# Reading a minibinder's interface with a carbamoyltransferase domain

A tryptophan offers its broad indole ring from a helix of the target, a carbamoyltransferase domain-containing protein, in a site it shares with arginines, histidines and a tyrosine. Its partner here is a 63-residue minibinder. Nothing has been measured: all structures and outcomes below are computed predictions.

Target sequence, possibly a single domain: MMANADGVIGVSDHGGWAVLVTASGDGALLDRRRVELVDDDLPKIPHHSEGQRLPIDEAVALVEQVRVSAERHAKLGLDAVAMAVGERINIRGVALRHCPALPPSIAERIKDYRSQNVADWVMYRKTLAGAAEARGWAVHWYDAKKVLVAAGEVLGIEDLDAHFVNLRKSIGPPWGQDHRIAMCAAVVAARAR

Starting binder: MIEDATEEQLERVYERLKEKMGDKIDKIPSLTLENLKKLESDEIYDVFTFYFTNDELDAIMAE

Predicted structure:
């Protein structure tokens, strides 16, 4: 039975892990959690770090190994949220931080001085997007600089900082800046129909 | 937000990154203050939020 409430999963990612906040368009908190996006025994940021110390063929192989792990973790993370909110909540999508353009190949991303600083984050965001698409969920991309103001506007809240301070008192920890960003992203996306 | 950091705030966060990483920072060629100053604001965000939470960054910048 389809629930009366829709939700969106907002994501505040950190290269190998993320905070996921599921919220309704009215700003109701439906779920919050931290998820790991890569196996513990793999490097979290291979373009940025470990790949820089390897021959290029080995670095590409390492990045691919991490990407495969990230695909599995992204699926597990989104599945866990869907299970936790249950049948009464219709998850409509995910909201992910936007991605810069990158060279098309992993080797170029490793070699390009600028790309190596961001490619891992793009990889994790893309695996989450792919997992959402596999579930039939919409993928929304947000600008972290703008999303808090936008959420305040759609919620009709002038002092969003005070709102989140009060919310934290009501729901208890953990509730920090990552949760605030992720919730704002979810709310804006939920309203973006 | 680290994306809006002043040059002084960015330098302070970078010094805290060096303290946190110790010698490990030398193994990552792009982690120099000179290079980080050349990045776009959203690239600075991605790099620093790997090493620090947003709350930690805000606290360091407020010092």
């Amino acid at each position: 039975m389809m629930a009366n409430a829709d939700g969106v999963i907002g994501v505040s990612d950190h290269g190998g892990w993320a905070v996921l906040v599921t919220a309704s368009g009215d700003g109701a908190l439906l779920d919050r959690r931290r998820v790991e996006l890569v196996d513990d025994d793999l490097p979290k940021i291979p373009h940025h770090s470990e790949g820089q110390r390897l021959p290029i063929d080995e670095a590409v192989a390492l990045v691919e190994q991490v990407r495969v792990s990230a695909e599995r973790h992204a699926k597990l993370g989104l599945d866990a949220v869907a299970m936790a909110v249950g049948e009464r909540i219709n998850i409509r999508g995910v909201a992910l931080r936007h991605c810069p353009a990158l060279p098309p190949s992993i080797a170029e991303r490793i070699k390009d001085y600028r790309s190596q600083n961001v490619a891992d984050w793009v990889m994790y965001r893309k695996t989450l997007a792919g997992a959402a698409e596999a579930r039939g969920w919409a993928v929304h991309w947000y600008d972290a600089k703008k999303v808090l103001v936008a959420a305040g506007e759609v919620l009709g809240i002038e002092d969003l900082d005070a709102h989140f301070v009060n919310l934290r008192k009501s729901i208890g920890p953990p509730w920090g800046q990552d949760h605030r960003i992720a919730m704002c992203a979810a709310v804006v996306a939920a309203r973006a129909r | 937000m680290i994306e809006d950091a002043t040059e002084e705030q960015l330098e302070r966060v970078y010094e805290r990154l060096k303290e946190k990483m110790g010698d490990k920072i030398d193994k990552i060629p792009s982690l120099t203050l000179e290079n980080l100053k050349k990045l776009e604001s959203d690239e600075i965000y991605d790099v620093f939020t790997f090493y620090f939470t947003n709350d930690e960054l805000d606290a360091i910048m407020a010092e």

Each variant is made from the template, meaning the best design so far, and compared with it. Changes are always in the binder.

## Phe50Met

Q: How does Phe50Met affect complex formation?

A: It is predicted to leave it about the same, so the template stays. In helix 4, Phe50 rests against the target's Gly15, Lys44, Ile45 and Trp121. Methionine keeps the last two and adds His48, so a flexible hydrophobic chain seems able to replace the ring.

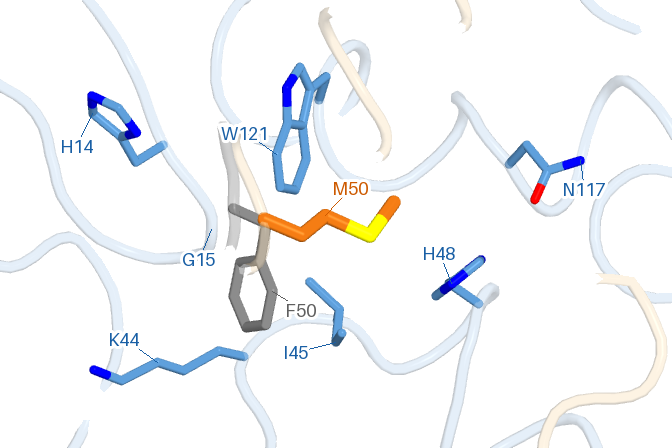
Phe50Met, with the old side chain gray, the new one orange and target residues, including Ile45, His48 and Trp121, blue. Throughout, dashed lines are the polar contacts of just the one model drawn; the text goes by what most predictions agree on, which may be fewer bonds.

## Lys27Glu + Asp58Glu

Q: Claim: Lys27Glu + Asp58Glu binds better than the template. Agree or disagree?

A: Agree, it is predicted to bind better, and both changes are kept. Lys27, in helix 2, lies against the target's Arg53 and makes a backbone hydrogen bond with it. Glutamate turns this pairing of like charges into a salt bridge. That is the likelier cause, since position 58 only grazes the target's Gln177 either way, but neither change is tested alone.

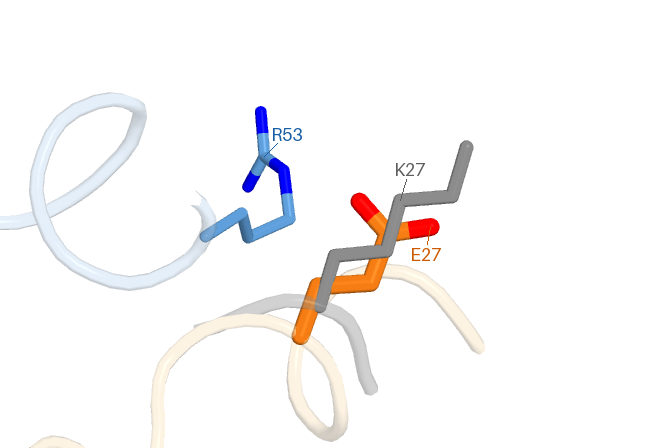
Lys27Glu with the target's Arg53.

## Ser41Asp + Phe52Thr + Asn54His

Q: What does Ser41Asp + Phe52Thr + Asn54His do to binding?

A: It greatly impairs predicted binding. In the template, Ser41 hydrogen-bonds to the target's Lys145 and Asn54 to its Asp178, while Phe52 brushes its His14. The variant cannot be placed reliably on the target, so there are no new contacts to explain the loss.

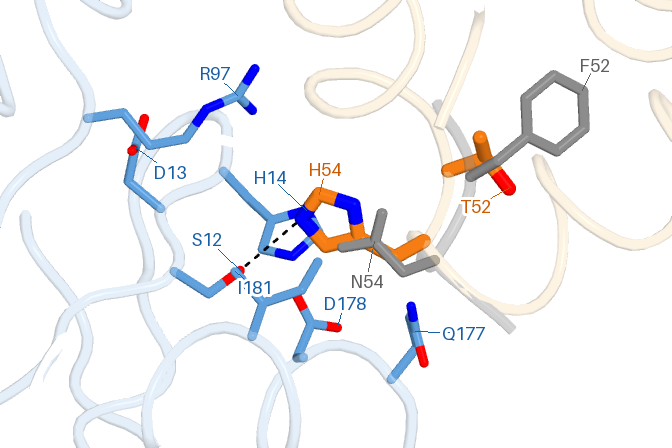
Asn54His and Phe52Thr with the target's His14, Gln177, Asp178 and Ile181.

## Asn35Trp

Q: What do you predict for complex formation with Asn35Trp?

A: It is predicted to be strongly disfavoured. Asn35, in helix 3, leans on the target's Tyr113, and tryptophan reaches Arg114 as well. The added contact does not explain the drop, though the ring may be too bulky here.

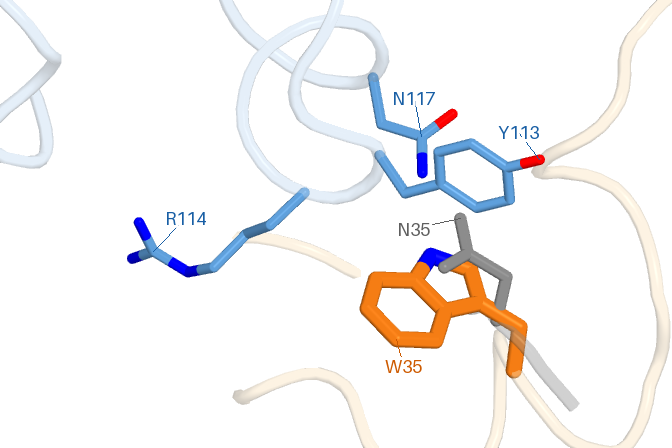
Asn35Trp with the target's Tyr113, Arg114 and Asn117.

## Glu27Trp

Q: Claim: Glu27Trp improves on the template. Agree or disagree?

A: Disagree; it is predicted to bind worse. Tryptophan lies against the target's Arg53, but the salt bridge is gone. Although aromatic rings can pair well with arginine, this one appears to prefer an opposite charge.

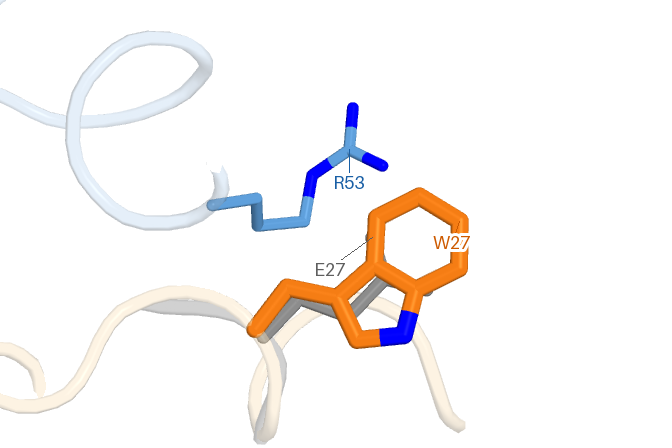
Glu27Trp with the target's Arg53.

## Pro29Lys + Leu36Lys

Q: How does binding respond to Pro29Lys + Leu36Lys?

A: Modelled binding is much weaker. Neither Pro29, in a loop, nor Leu36, in helix 3, touches the target consistently in the template, and the variant gives no trustworthy arrangement. Contacts leave the cause open; the lysines might unsettle the binder's fold or be repelled by the site's arginines.

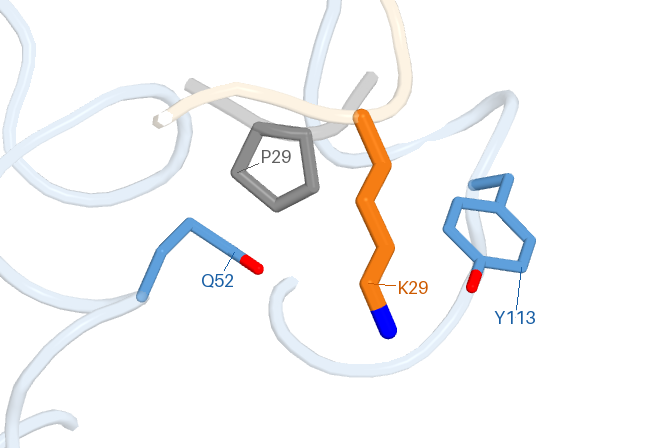
Pro29Lys with the target's Gln52 and Tyr113.

## Phe50Ile + Asp55Gly

Q: What happens to complex formation with Phe50Ile + Asp55Gly?

A: It is predicted to be heavily disfavoured. Ile50 meets the target's Ile45, His48 and Trp121, as the tolerated methionine does. In helix 5, glycine gives up Asp55's packing against the target's Gly176 and Gln177 and its hydrogen bond to the Gln177 backbone. That loss, a looser helix or isoleucine's branched shape could each contribute.

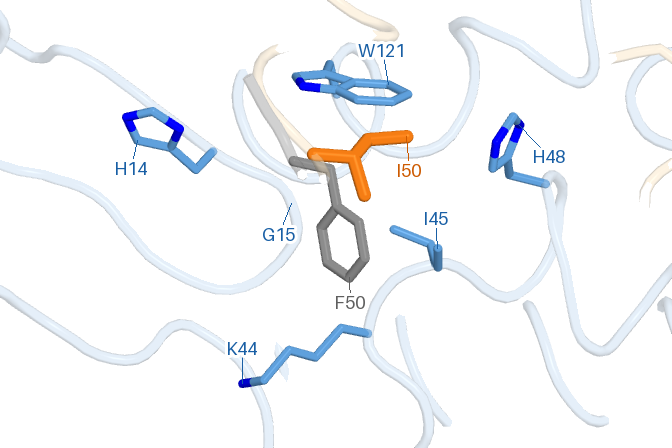
Phe50Ile with the target's Lys44, Ile45, His48 and Trp121.

## Asn35Ile

Q: Claim: the Asn35Ile variant is a better binder than the template. Agree or disagree?

A: Agree, predicted binding improves, and this becomes the template. Position 35 still rests on the target's Tyr113, now joined by the binder's Pro29, and the binder's Ser30 adds a backbone hydrogen bond to the target's Asn117. The gain comes even though the binder's Asn54 lets go of the target's Asp178. A moderately sized hydrophobic group probably suits the tyrosine ring better than polar asparagine or bulky tryptophan.

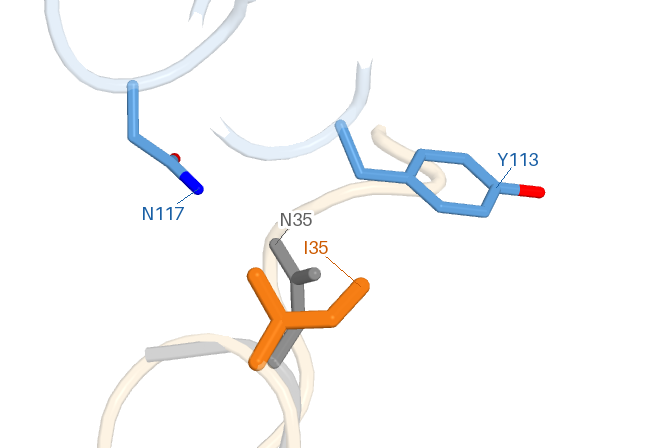
Asn35Ile with the target's Tyr113 and Asn117.

## Leu31Val

Q: What does Leu31Val do to binding?

A: It sharply impairs computed binding. Both side chains touch the target's His48, but the surrounding binder loop changes its hold: Pro29 and Ser30 leave the target's Tyr113, and Ser30 loses a hydrogen bond to its Asn117. Valine, shorter and branched nearer the backbone, may seat this loop differently.

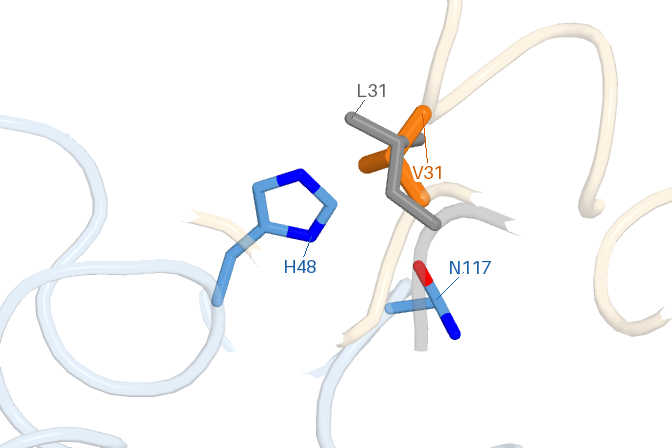
Leu31Val with the target's His48 and Asn117.

## Ser30Leu + Tyr45Ile + Asp46Thr

Q: How does Ser30Leu + Tyr45Ile + Asp46Thr affect complex formation?

A: The complex is predicted to be far less favoured. Leu30 loses serine's hydrogen bonds to the target's Asn117. In helix 4, binder position 45 keeps the target's Arg97 but leaves His14, while Thr46 hydrogen-bonds to the target's Trp121 but lacks aspartate's salt bridge to Arg125. Any of these losses could matter.

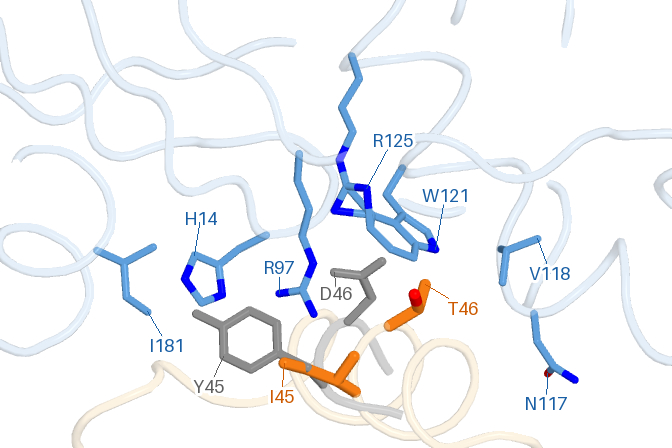
Asp46Thr and Tyr45Ile with the target's His14, Arg97, Trp121 and Arg125.

## Asp46Asn

Q: Claim: Asp46Asn binds better than the template. Agree or disagree?

A: Disagree; it is expected to bind worse. Asparagine has nearly the same shape and preserves the contacts with the target's Trp121, but the salt bridge to Arg125 becomes a hydrogen bond. This suggests that the charge itself is useful, even with the target's Asp13 nearby.

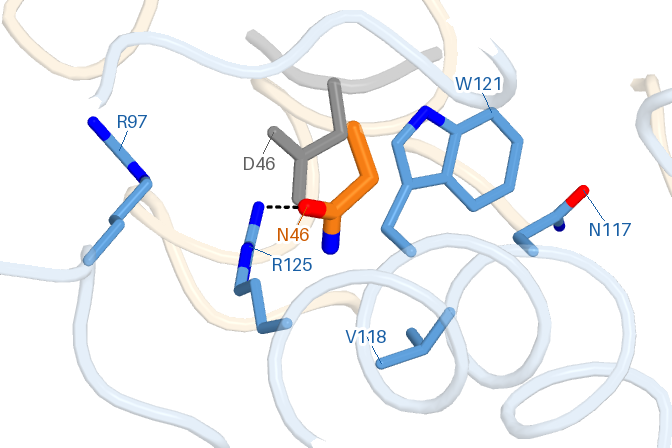
Asp46Asn with the target's Arg97, Trp121 and Arg125.

## Ile28Leu + Ser30Tyr + Asp42Ile

Q: What effect does Ile28Leu + Ser30Tyr + Asp42Ile have on binding?

A: It weakens predicted binding considerably. Leu28 only skims the target's His48 and Ser49, where isoleucine packs. Tyr30 reaches the target's Gln52 but forfeits the hydrogen bonds to Asn117, and Ile42 settles against the target's Arg97, which aspartate hardly meets. A poorer fit of the loop is plausible, though no change is isolated.

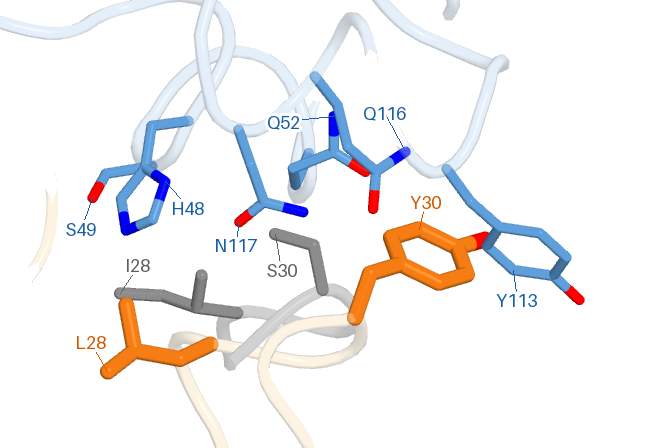
Ser30Tyr and Ile28Leu with the target's His48, Ser49, Gln52 and Asn117.

## Glu27Gly + Asp42Gln + Asp46Met

Q: What do you predict for complex formation with Glu27Gly + Asp42Gln + Asp46Met?

A: It is computed to be strongly disfavoured. Gln42 gains a hydrogen bond to the target's Asp143, and Met46 spreads across its Pro100, Val118, Trp121 and Arg125. However, binder positions 27 and 46 lose their salt bridges to the target's Arg53 and Arg125. The single changes at these positions suggest that the missing charges outweigh the new contacts.

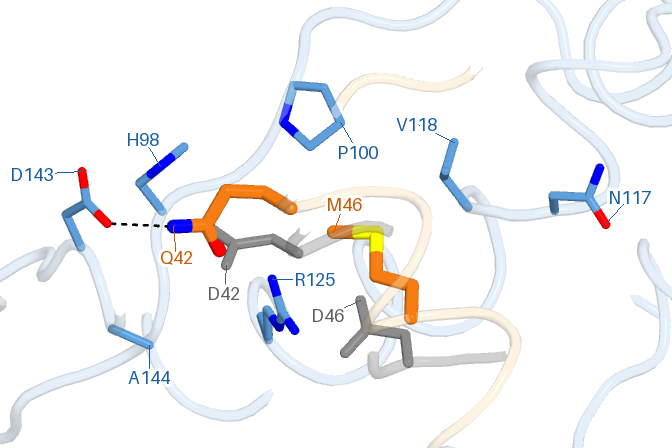
Asp46Met and Asp42Gln with the target's Pro100, Val118, Arg125 and Asp143.

## Glu3Phe + Ser30Ala + Ile44Leu

Q: Claim: Glu3Phe + Ser30Ala + Ile44Leu improves on the template. Agree or disagree?

A: Agree, it is predicted to bind better, and all three changes are kept. Near the binder's N terminus, Phe3 trades a salt bridge with the target's Arg97 for packing against Ala144 and Lys145. Ala30 lacks serine's hydroxyl but, unlike leucine or tyrosine, retains the backbone hydrogen bond to the target's Asn117. Binder position 44 has no lasting target contact before or after. The credit belongs to the set.

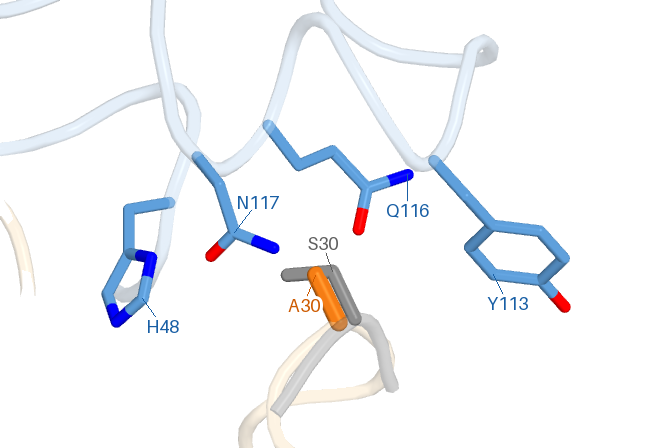
Ser30Ala with the target's Tyr113, Gln116 and Asn117.

## Leu31Arg + Leu39Phe

Q: What does Leu31Arg + Leu39Phe do to binding?

A: It severely impairs modelled binding. Arg31 leaves the target's His48 for Tyr113 and a hydrogen bond to Gln116, while Phe39 scarcely reaches the target's Asn117, where leucine rests. The binder shifts, and its Glu27 loses the salt bridge to the target's Arg53. One or both loop leucines probably help hold it in position.

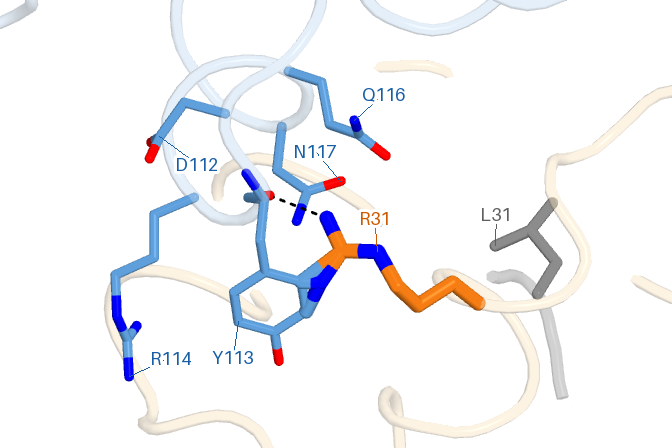
Leu31Arg, with the old binder overlaid on the new pose, and the target's Tyr113, Gln116 and Asn117.

## What this target asks of a binder

The best design carries Glu3Phe + Lys27Glu + Ser30Ala + Asn35Ile + Ile44Leu + Asp58Glu. It is predicted to bind far better than the starting binder, with a confidently modelled interface.

Final binder: MIFDATEEQLERVYERLKEKMGDKIDEIPALTLEILKKLESDELYDVFTFYFTNDELEAIMAE

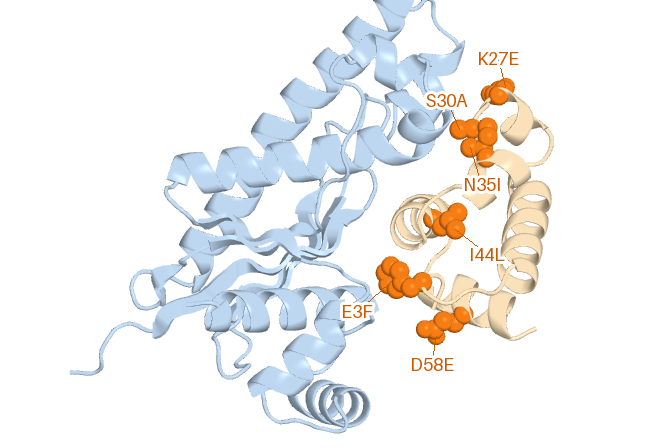
The whole final complex, with the target pale blue, the binder pale orange and side chains that differ from the start as orange spheres.

The predictions favour acidic side chains facing the target's arginines: Glu27 at Arg53, and Asp46 at Arg97 and Arg125, where it also lies against the target's Trp121. The binder's Glu43 pairs similarly with the target's Arg114, though no variant tests it.

They also favour hydrophobic groups of suitable shape: Ile35 on the target's Tyr113, Ile28 and Leu31 on its His48, and phenylalanine or methionine at binder position 50, beside the target's Ile45. Binder position 30 seems best kept small, preserving its backbone bond to the target's Asn117. Phe3 against the target's Ala144 and Lys145 has support only as part of a combination.

The predictions argue against neutralising binder positions 27 or 46, putting tryptophan at 35, or shortening Leu31 to valine. Bulky residues at 30, arginine at 31 and glycine at 55 also deserve caution, although each appears only alongside other changes.